Side chains at the interface of a minibinder and a flavin reductase-like protein

The target is a flavin reductase-like domain-containing protein from Bacillota, and the sequence shown may be one domain of it. The site considered here spans helices, strands and loops, and the binder is a helical miniprotein of 65 residues.

Target sequence: MEFNTNIFDQYDKKWALLTAGDKSNFNTMTISWGGLGTIWNKPVATVYVRTSRYTHEFMDNNEYFTVSFYPEEYKKTLGVLGSKSGRDMDKMNESGLNPKEVEHGMTFAEAEVTLVCRKLMCQPLEPSNMNPDIAEQFYGKEAQHDMYIGEVVGII

Starting binder sequence: LKYTFEQALQILEKQGLYEVYLDFNEEVEHSEEHKDYSDDELRAVVHAKLNDYIERNEAYGDFKQ

The predicted pose of the binder on its target:
Amino acid sequence: MEFNTNIFDQYDKKWALLTAGDKSNFNTMTISWGGLGTIWNKPVATVYVRTSRYTHEFMDNNEYFTVSFYPEEYKKTLGVLGSKSGRDMDKMNESGLNPKEVEHGMTFAEAEVTLVCRKLMCQPLEPSNMNPDIAEQFYGKEAQHDMYIGEVVGII
Amino acid sequence: LKYTFEQALQILEKQGLYEVYLDFNEEVEHSEEHKDYSDDELRAVVHAKLNDYIERNEAYGDFKQ
Repeated sequence: MEFNTNIFDQYDKKWALLTAGDKSNFNTMTISWGGLGTIWNKPVATVYVRTSRYTHEFMDNNEYFTVSFYPEEYKKTLGVLGSKSGRDMDKMNESGLNPKEVEHGMTFAEAEVTLVCRKLMCQPLEPSNMNPDIAEQFYGKEAQHDMYIGEVVGII
Repeated sequence: LKYTFEQALQILEKQGLYEVYLDFNEEVEHSEEHKDYSDDELRAVVHAKLNDYIERNEAYGDFKQ
């Protein structure tokens, strides 16, 4: 596995796209939170999706997802993609990113790295199990996150 | 509202919380309550949510300088 990065800076400063589905029906969302690690003797990616997000449906209904990372100059593009209303226009066309099919899913041609992940686990993050300050700040009025852990089966 | 839309986004980005804005934006976009709202009306709803979130966190002293 040849993906060497400061993952804290990668997510926090450059963001990423979480994508689930196939060529005929996929959805993507901009994410700035996530993790990489090892569990069950597998390299894994961890992502967090609020139950209120449209992509949550795609995460639940698909065995695989991708996490794609971009050169820093694409951060504004990722911000625009994440902010566009699907009601008025095609997000993909307006973003300027070019969808690209990979084994088990979708990414974008502009991605510097794509992690292809097989979903292993989904666990709701229960606010009662959190530091009270975190629970109030992120879940006081907001939908809860589901945590998804996926095995990294490809690095493209 | 205390912050303009753009000021609120800048505050959230500085705090590492831009994803909170994206969550609000998509939630409002897919809301049955707002299904007949214009883009300007949707933006106003999001604008109010951004200010509420920021002011709530400022009151608890949770934001970094």

At this site the target offers aromatic side chains (W15, Y54, F138), positive charges (R50, R53, R87, K141) and negative charges (D133, E136, E142). All structures and binding outcomes here are computer predictions, and none is a measurement.

Each candidate is compared with the parent sequence, meaning the best design so far, and its substitutions carry forward only if it improves on that parent. Target residues are always labelled as such, and all others belong to the binder. The starting design has no reliably predicted placement on the target, so its contacts are unknown.

We begin with E19M, which replaces a glutamate in helix 2 with methionine. Predicted affinity roughly matches that of the parent sequence, which stays. The candidate does take up a defined position, with M19 against target W15, T30, I31 and S32. A flexible, nonpolar side chain plausibly suits this patch, although that alone brings no clear gain.

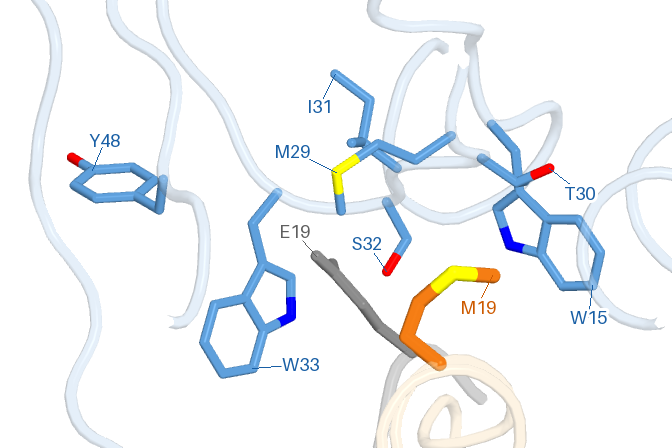
E19M near target W15, T30, I31 and S32, with the old side chain in gray, the new one in orange and target residues in blue. Dashes in these pictures mark polar contacts in a single prediction; a bond that most other predictions lack is treated as absent in the text.

E19Y puts an aromatic ring in place of the same glutamate. In the model this is an affinity-reducing change. No dependable placement emerges, so we can only suppose that rigid tyrosine fits less easily than methionine.

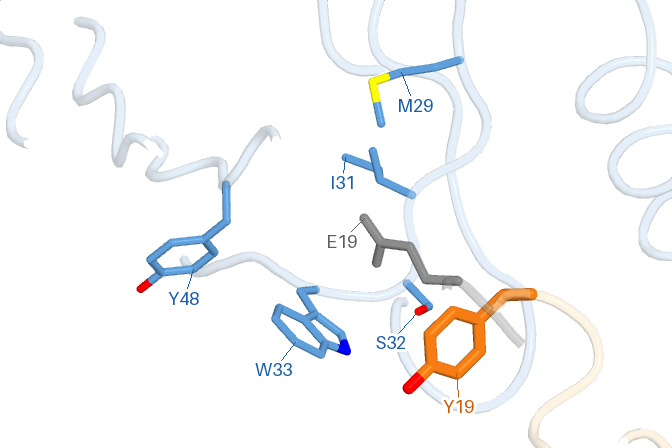
E19Y near target M29, I31, S32, W33 and Y48.

Y18F/L22S removes a hydroxyl and swaps a leucine for a small polar residue, at two helix 2 positions with unknown contacts. Judged against the parent sequence, it confers essentially no change in predicted binding. Its placement is uncertain too, leaving no contacts to interpret.

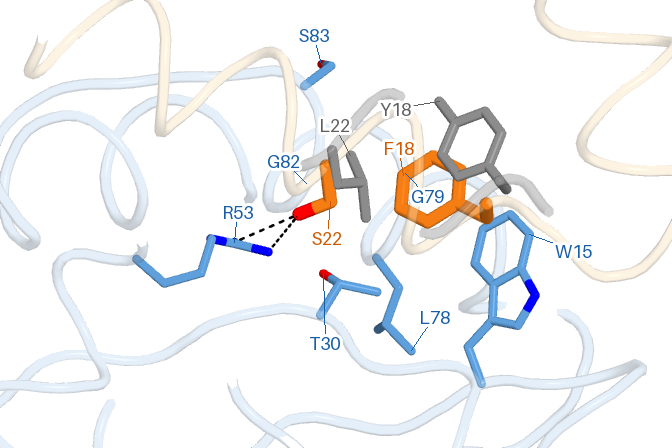
Y18F/L22S near target W15, T30, G79, G82 and S83.

L17Y exchanges another helix 2 leucine, also without assigned partners, for tyrosine. This variant is modelled as about equally effective a binder. The larger ring does not settle the binder into a definite position.

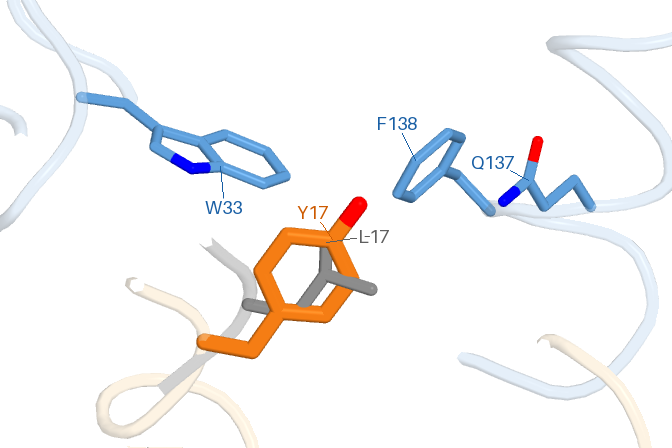
L17Y near target W33, Q137 and F138.

E19M/D36N combines the methionine with removal of a negative charge from a binder loop. Applied to the starting design, the pair is predicted to be neutral for binding. M19 again lies against target W15, T30, I31 and S32, while N36 finds no lasting partner, which may be why it adds nothing evident.

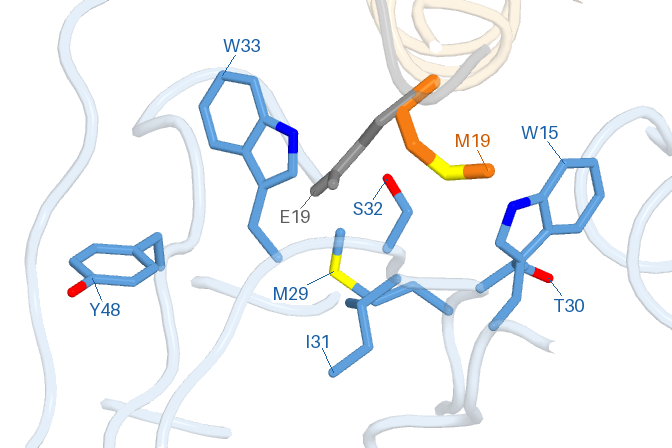
E19M, from E19M/D36N, near target W15, T30, I31 and S32.

D39S/D52L replaces two helix 3 aspartates whose contacts are undefined. The candidate is expected to fall short of the parent sequence in binding. It cannot be placed reliably, and we cannot say which substitution is responsible.

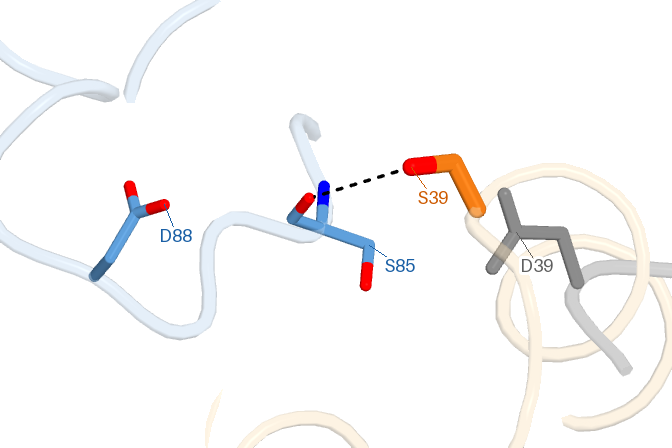
D39S near target S85 and D88.

E13L/K35F makes two charged positions hydrophobic, one in helix 1 and one in a loop, neither with known partners. Computed affinity decreases relative to the parent sequence. With the complex still ill defined, contacts offer no explanation.

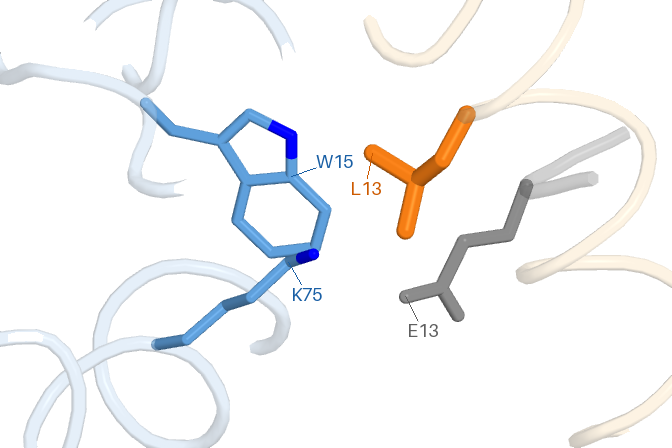
E13L near target W15 and K75.

E19M/E26D pairs the methionine with a shorter acidic side chain two turns along helix 2, again on the starting design. This is predicted to be an affinity-enhancing change, and the candidate becomes the parent sequence. M19 occupies its familiar patch. D26 rests against target R53, forms a salt bridge with it, and hydrogen bonds to the backbone of target Y54. Since E19M alone is neutral, D26 appears to matter, at least alongside M19. Aspartate has one methylene fewer than glutamate and may hold the same charge at a more suitable distance.

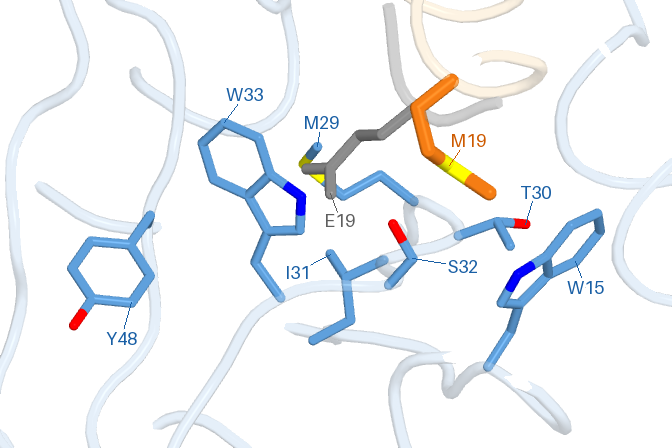
E19M, from E19M/E26D, near target W15, T30, I31 and S32.

H30E/K35A alters a helix 2 histidine that leans on target Y54 and a loop lysine whose backbone hydrogen bonds to target R87. Judged against the new parent, it confers diminished predicted binding. E30 contacts target Y54 and R87 and forms a salt bridge with target R53, while A35 has no steady partner. The binder also shifts, so that L22 takes over from Y18 at target W15 and G79 and a hydrogen bond there is lost. Attractive local contacts may thus come at a cost elsewhere.

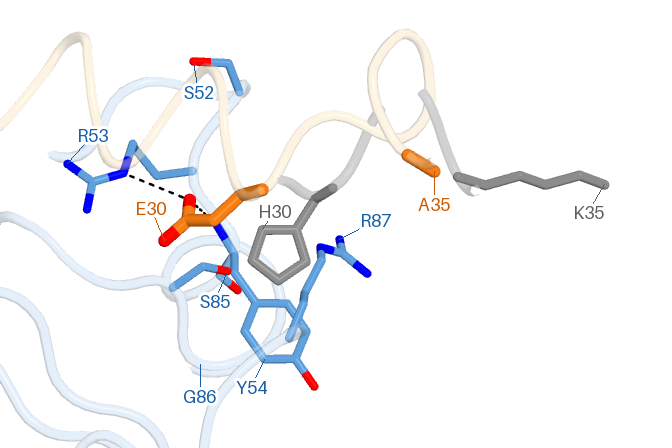
H30E/K35A near target R53, Y54 and R87.

E29I/H34F acts beside a target loop. E29, in helix 2, touches target S85 and R87 and hydrogen bonds to the backbone of target G86 and R87, while the backbone of loop residue H34 bonds to target R87. The variant is a stronger binder in the model, and both substitutions carry forward. I29 makes a backbone hydrogen bond to target R87, which F34 only grazes. Farther away, L17, D23 and F24 gain packing against target F138, R50 and E142 respectively, E27 loses a hydrogen bond to target S52, and R56 leaves the like-charged target K141. The benefit may come from this broader adjustment.

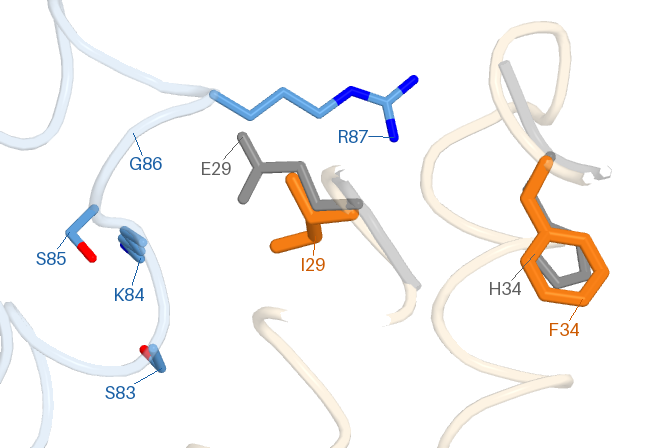
E29I/H34F near target S85, G86 and R87.

D52Q/Y60K changes helix 3, where D52 forms a salt bridge with target K141 and Y60 lies against target E136. The pair is predicted to be neutral for binding and is not kept. Q52 has no stable contact, and K60 still touches target E136. Either the salt bridge contributes little or the two effects offset each other.

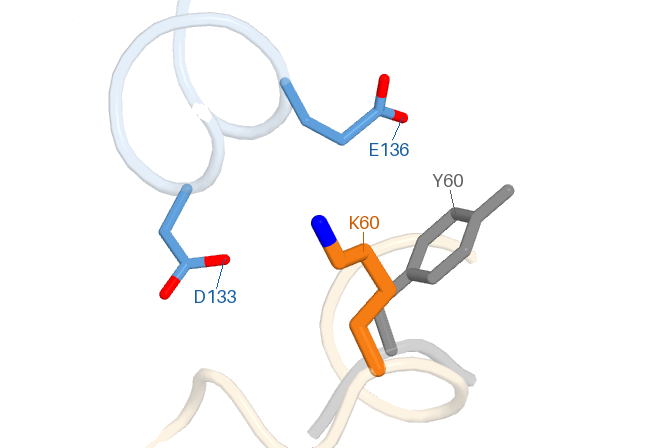
Y60K near target D133 and E136.

I29E restores glutamate where the isoleucine backbone bonds to target R87. The candidate is expected to bind less well than the parent sequence. E29 gains a salt bridge with target R87, but Y53 loses its hydrogen bond to target Q137, and R56 gives up its bonds to target E136 and approaches target K141 again. In this background isoleucine is preferred, perhaps through how helix 3 sits on the target.

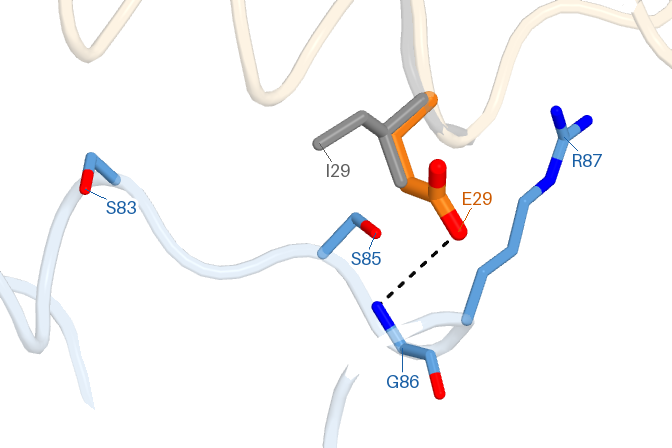
I29E near target S83, S85, G86 and R87.

F24S removes a helix 2 ring that rests on target E142. Predicted affinity drops sharply relative to the parent sequence, and the binder no longer has a reliable placement. That contact alone hardly explains so large a loss, so phenylalanine may also support the binder's own fold.

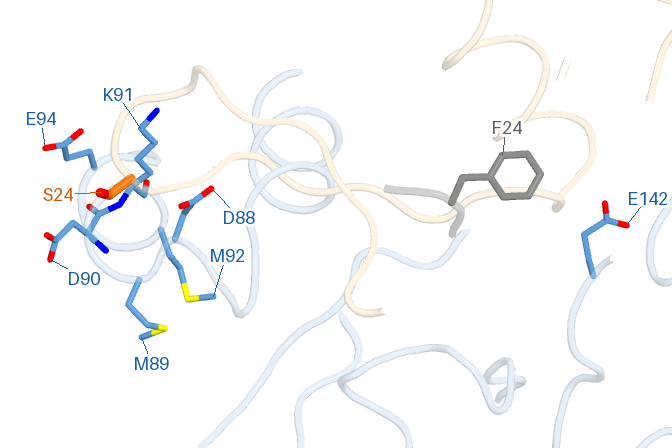
F24S, laid onto the parent's pose, near target K91, M92 and E142.

D23R/R56P changes two charged positions. D23 in helix 2 forms salt bridges with target R50 and R53, while R56 in helix 3 pairs with target E136 and E142 and bonds to the backbone of target E136 and Q137. The modelled change is strongly affinity-reducing, and no defined complex remains. Arginine probably repels the target's arginines, and proline may disrupt helix 3, but their effects cannot be separated.

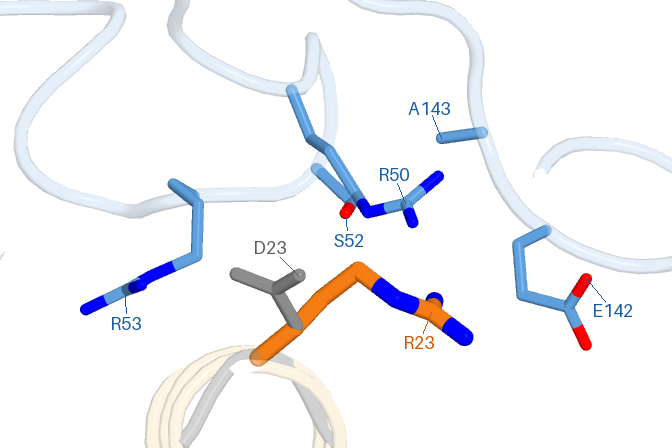
D23R, laid onto the parent's pose, near target R50, S52 and R53.

Y60N puts a small amide in place of the tyrosine lying against target E136. It confers improved predicted binding and joins the parent sequence. N60 only brushes target E136 here, so contacts do not explain the gain. A smaller polar residue may simply be easier to accommodate.

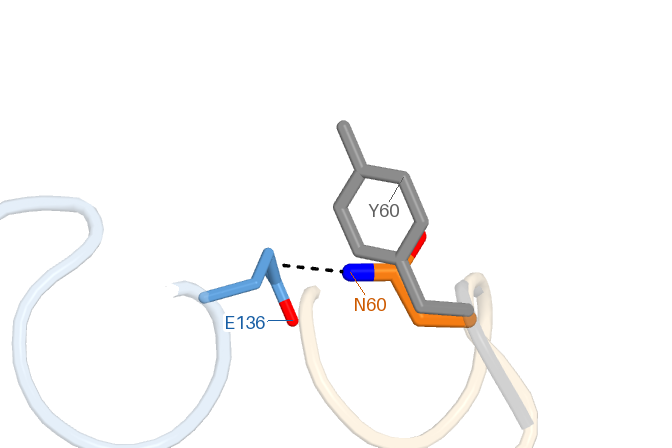
Y60N near target E136.

D62L replaces a loop aspartate that touches target Q137. The variant is modelled as a stronger binder and becomes the parent sequence. L62 spreads across target D133, E136 and Q137. The likely reason is that leucine removes a negative charge beside an acidic helix while packing against the carbon portions of its side chains.

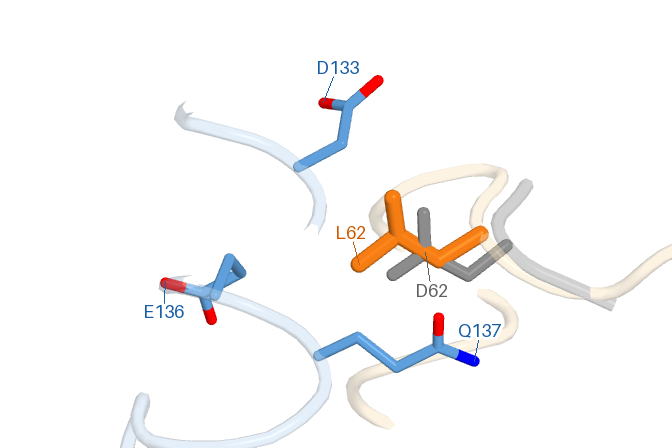
D62L near target D133, E136 and Q137.

M19Q/I29Y changes the methionine on target W15, T30, I31 and S32, and the isoleucine, which now sits against target S85. The pair is predicted to be highly detrimental to binding. Q19 hydrogen bonds to target T30 and S32 and touches target W33, while Y29 stays on target S85 and bonds through its backbone to target R87. Some polar contacts appear elsewhere, but Y18 and N60 lose hydrogen bonds to target G79 and E136, and L22 leaves target S83. Burying an amide in place of methionine may cost more than its bonds repay, though Y29 could share the blame.

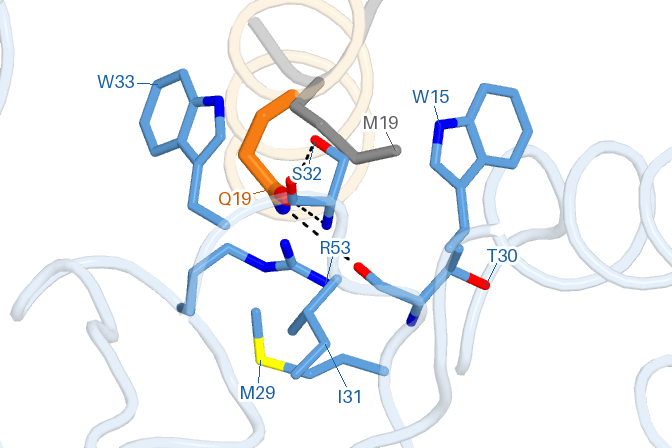
M19Q near target W15, T30, S32 and W33.

D26W/H30F replaces the aspartate that engages target R53 and Y54, along with the histidine on target Y54. The candidate is expected to fall far short of the parent sequence in binding. F30 keeps the histidine's contact, and W26 touches target R53 and bonds to the backbone of target G82. However, the aspartate's salt bridge and hydrogen bond disappear, as does the bond from Y18 to target G79. Trading a compact charge for bulk is a plausible cause, although neither substitution is tested alone.

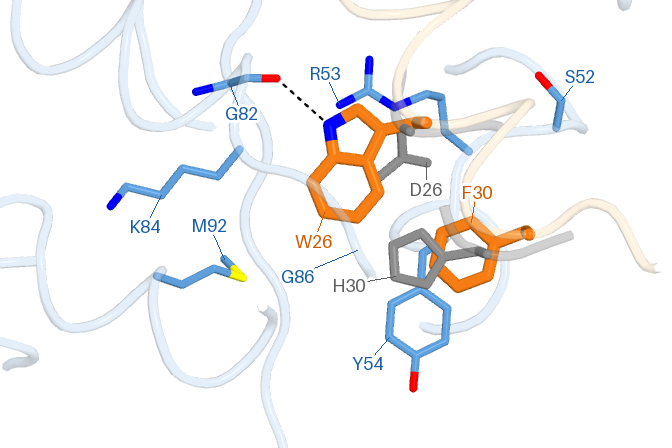
D26W/H30F near target R53, Y54 and G82.

I29E is now applied to the parent carrying N60 and L62, in which I29 touches target S85. Predicted affinity is about level with that of the parent sequence, which is retained. E29 simply keeps the same contact. The substitution was unfavorable earlier, so its effect seems to depend on background, perhaps because N60 and L62 steady the far end of the interface.

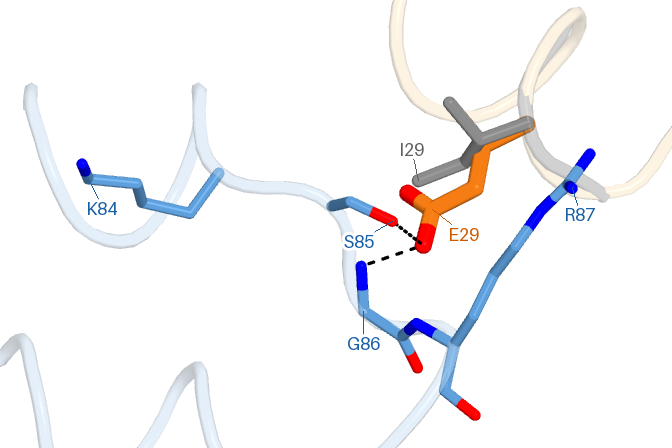
I29E near target K84, S85, G86 and R87.

The best design overall carries E19M/E26D/E29I/H34F/Y60N/D62L. Its predicted binding is far better than that of the start, and its interface is modelled with confidence.

Final binder sequence: LKYTFEQALQILEKQGLYMVYLDFNDEVIHSEEFKDYSDDELRAVVHAKLNDYIERNEANGLFKQ

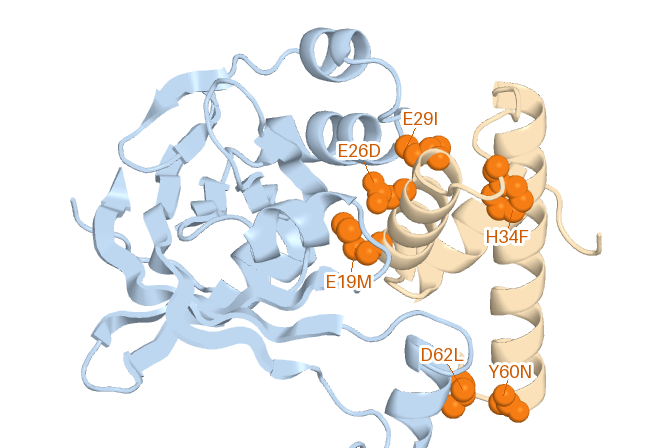
The whole final complex, with the target in pale blue, the binder in pale orange and side chains that differ from the start as orange spheres.

For this target, the predictions favor an interface carried mainly by binder helix 2. It has flexible, nonpolar methionine at 19 against target W15 and the nearby strand, flanked by Y18 and L22, with phenylalanine at 24 and short acidic side chains at 23 and 26 facing the basic patch of target R50 and R53. Histidine at 30 rests on target Y54, and isoleucine at 29 equals or betters glutamate, depending on background. In and after helix 3, they favor keeping arginine at 56 near target E142, with a small amide at 60 and leucine at 62 against the target's acidic helix.

The predictions argue against serine at 24 and tyrosine at 19. With less certainty, because these substitutions come in pairs, they also disfavor glutamine at 19, positive charge at 23, bulk at 26, glutamate at 30 and proline at 56. A new salt bridge or hydrogen bond is no assurance of better predicted binding when contacts elsewhere are lost with it.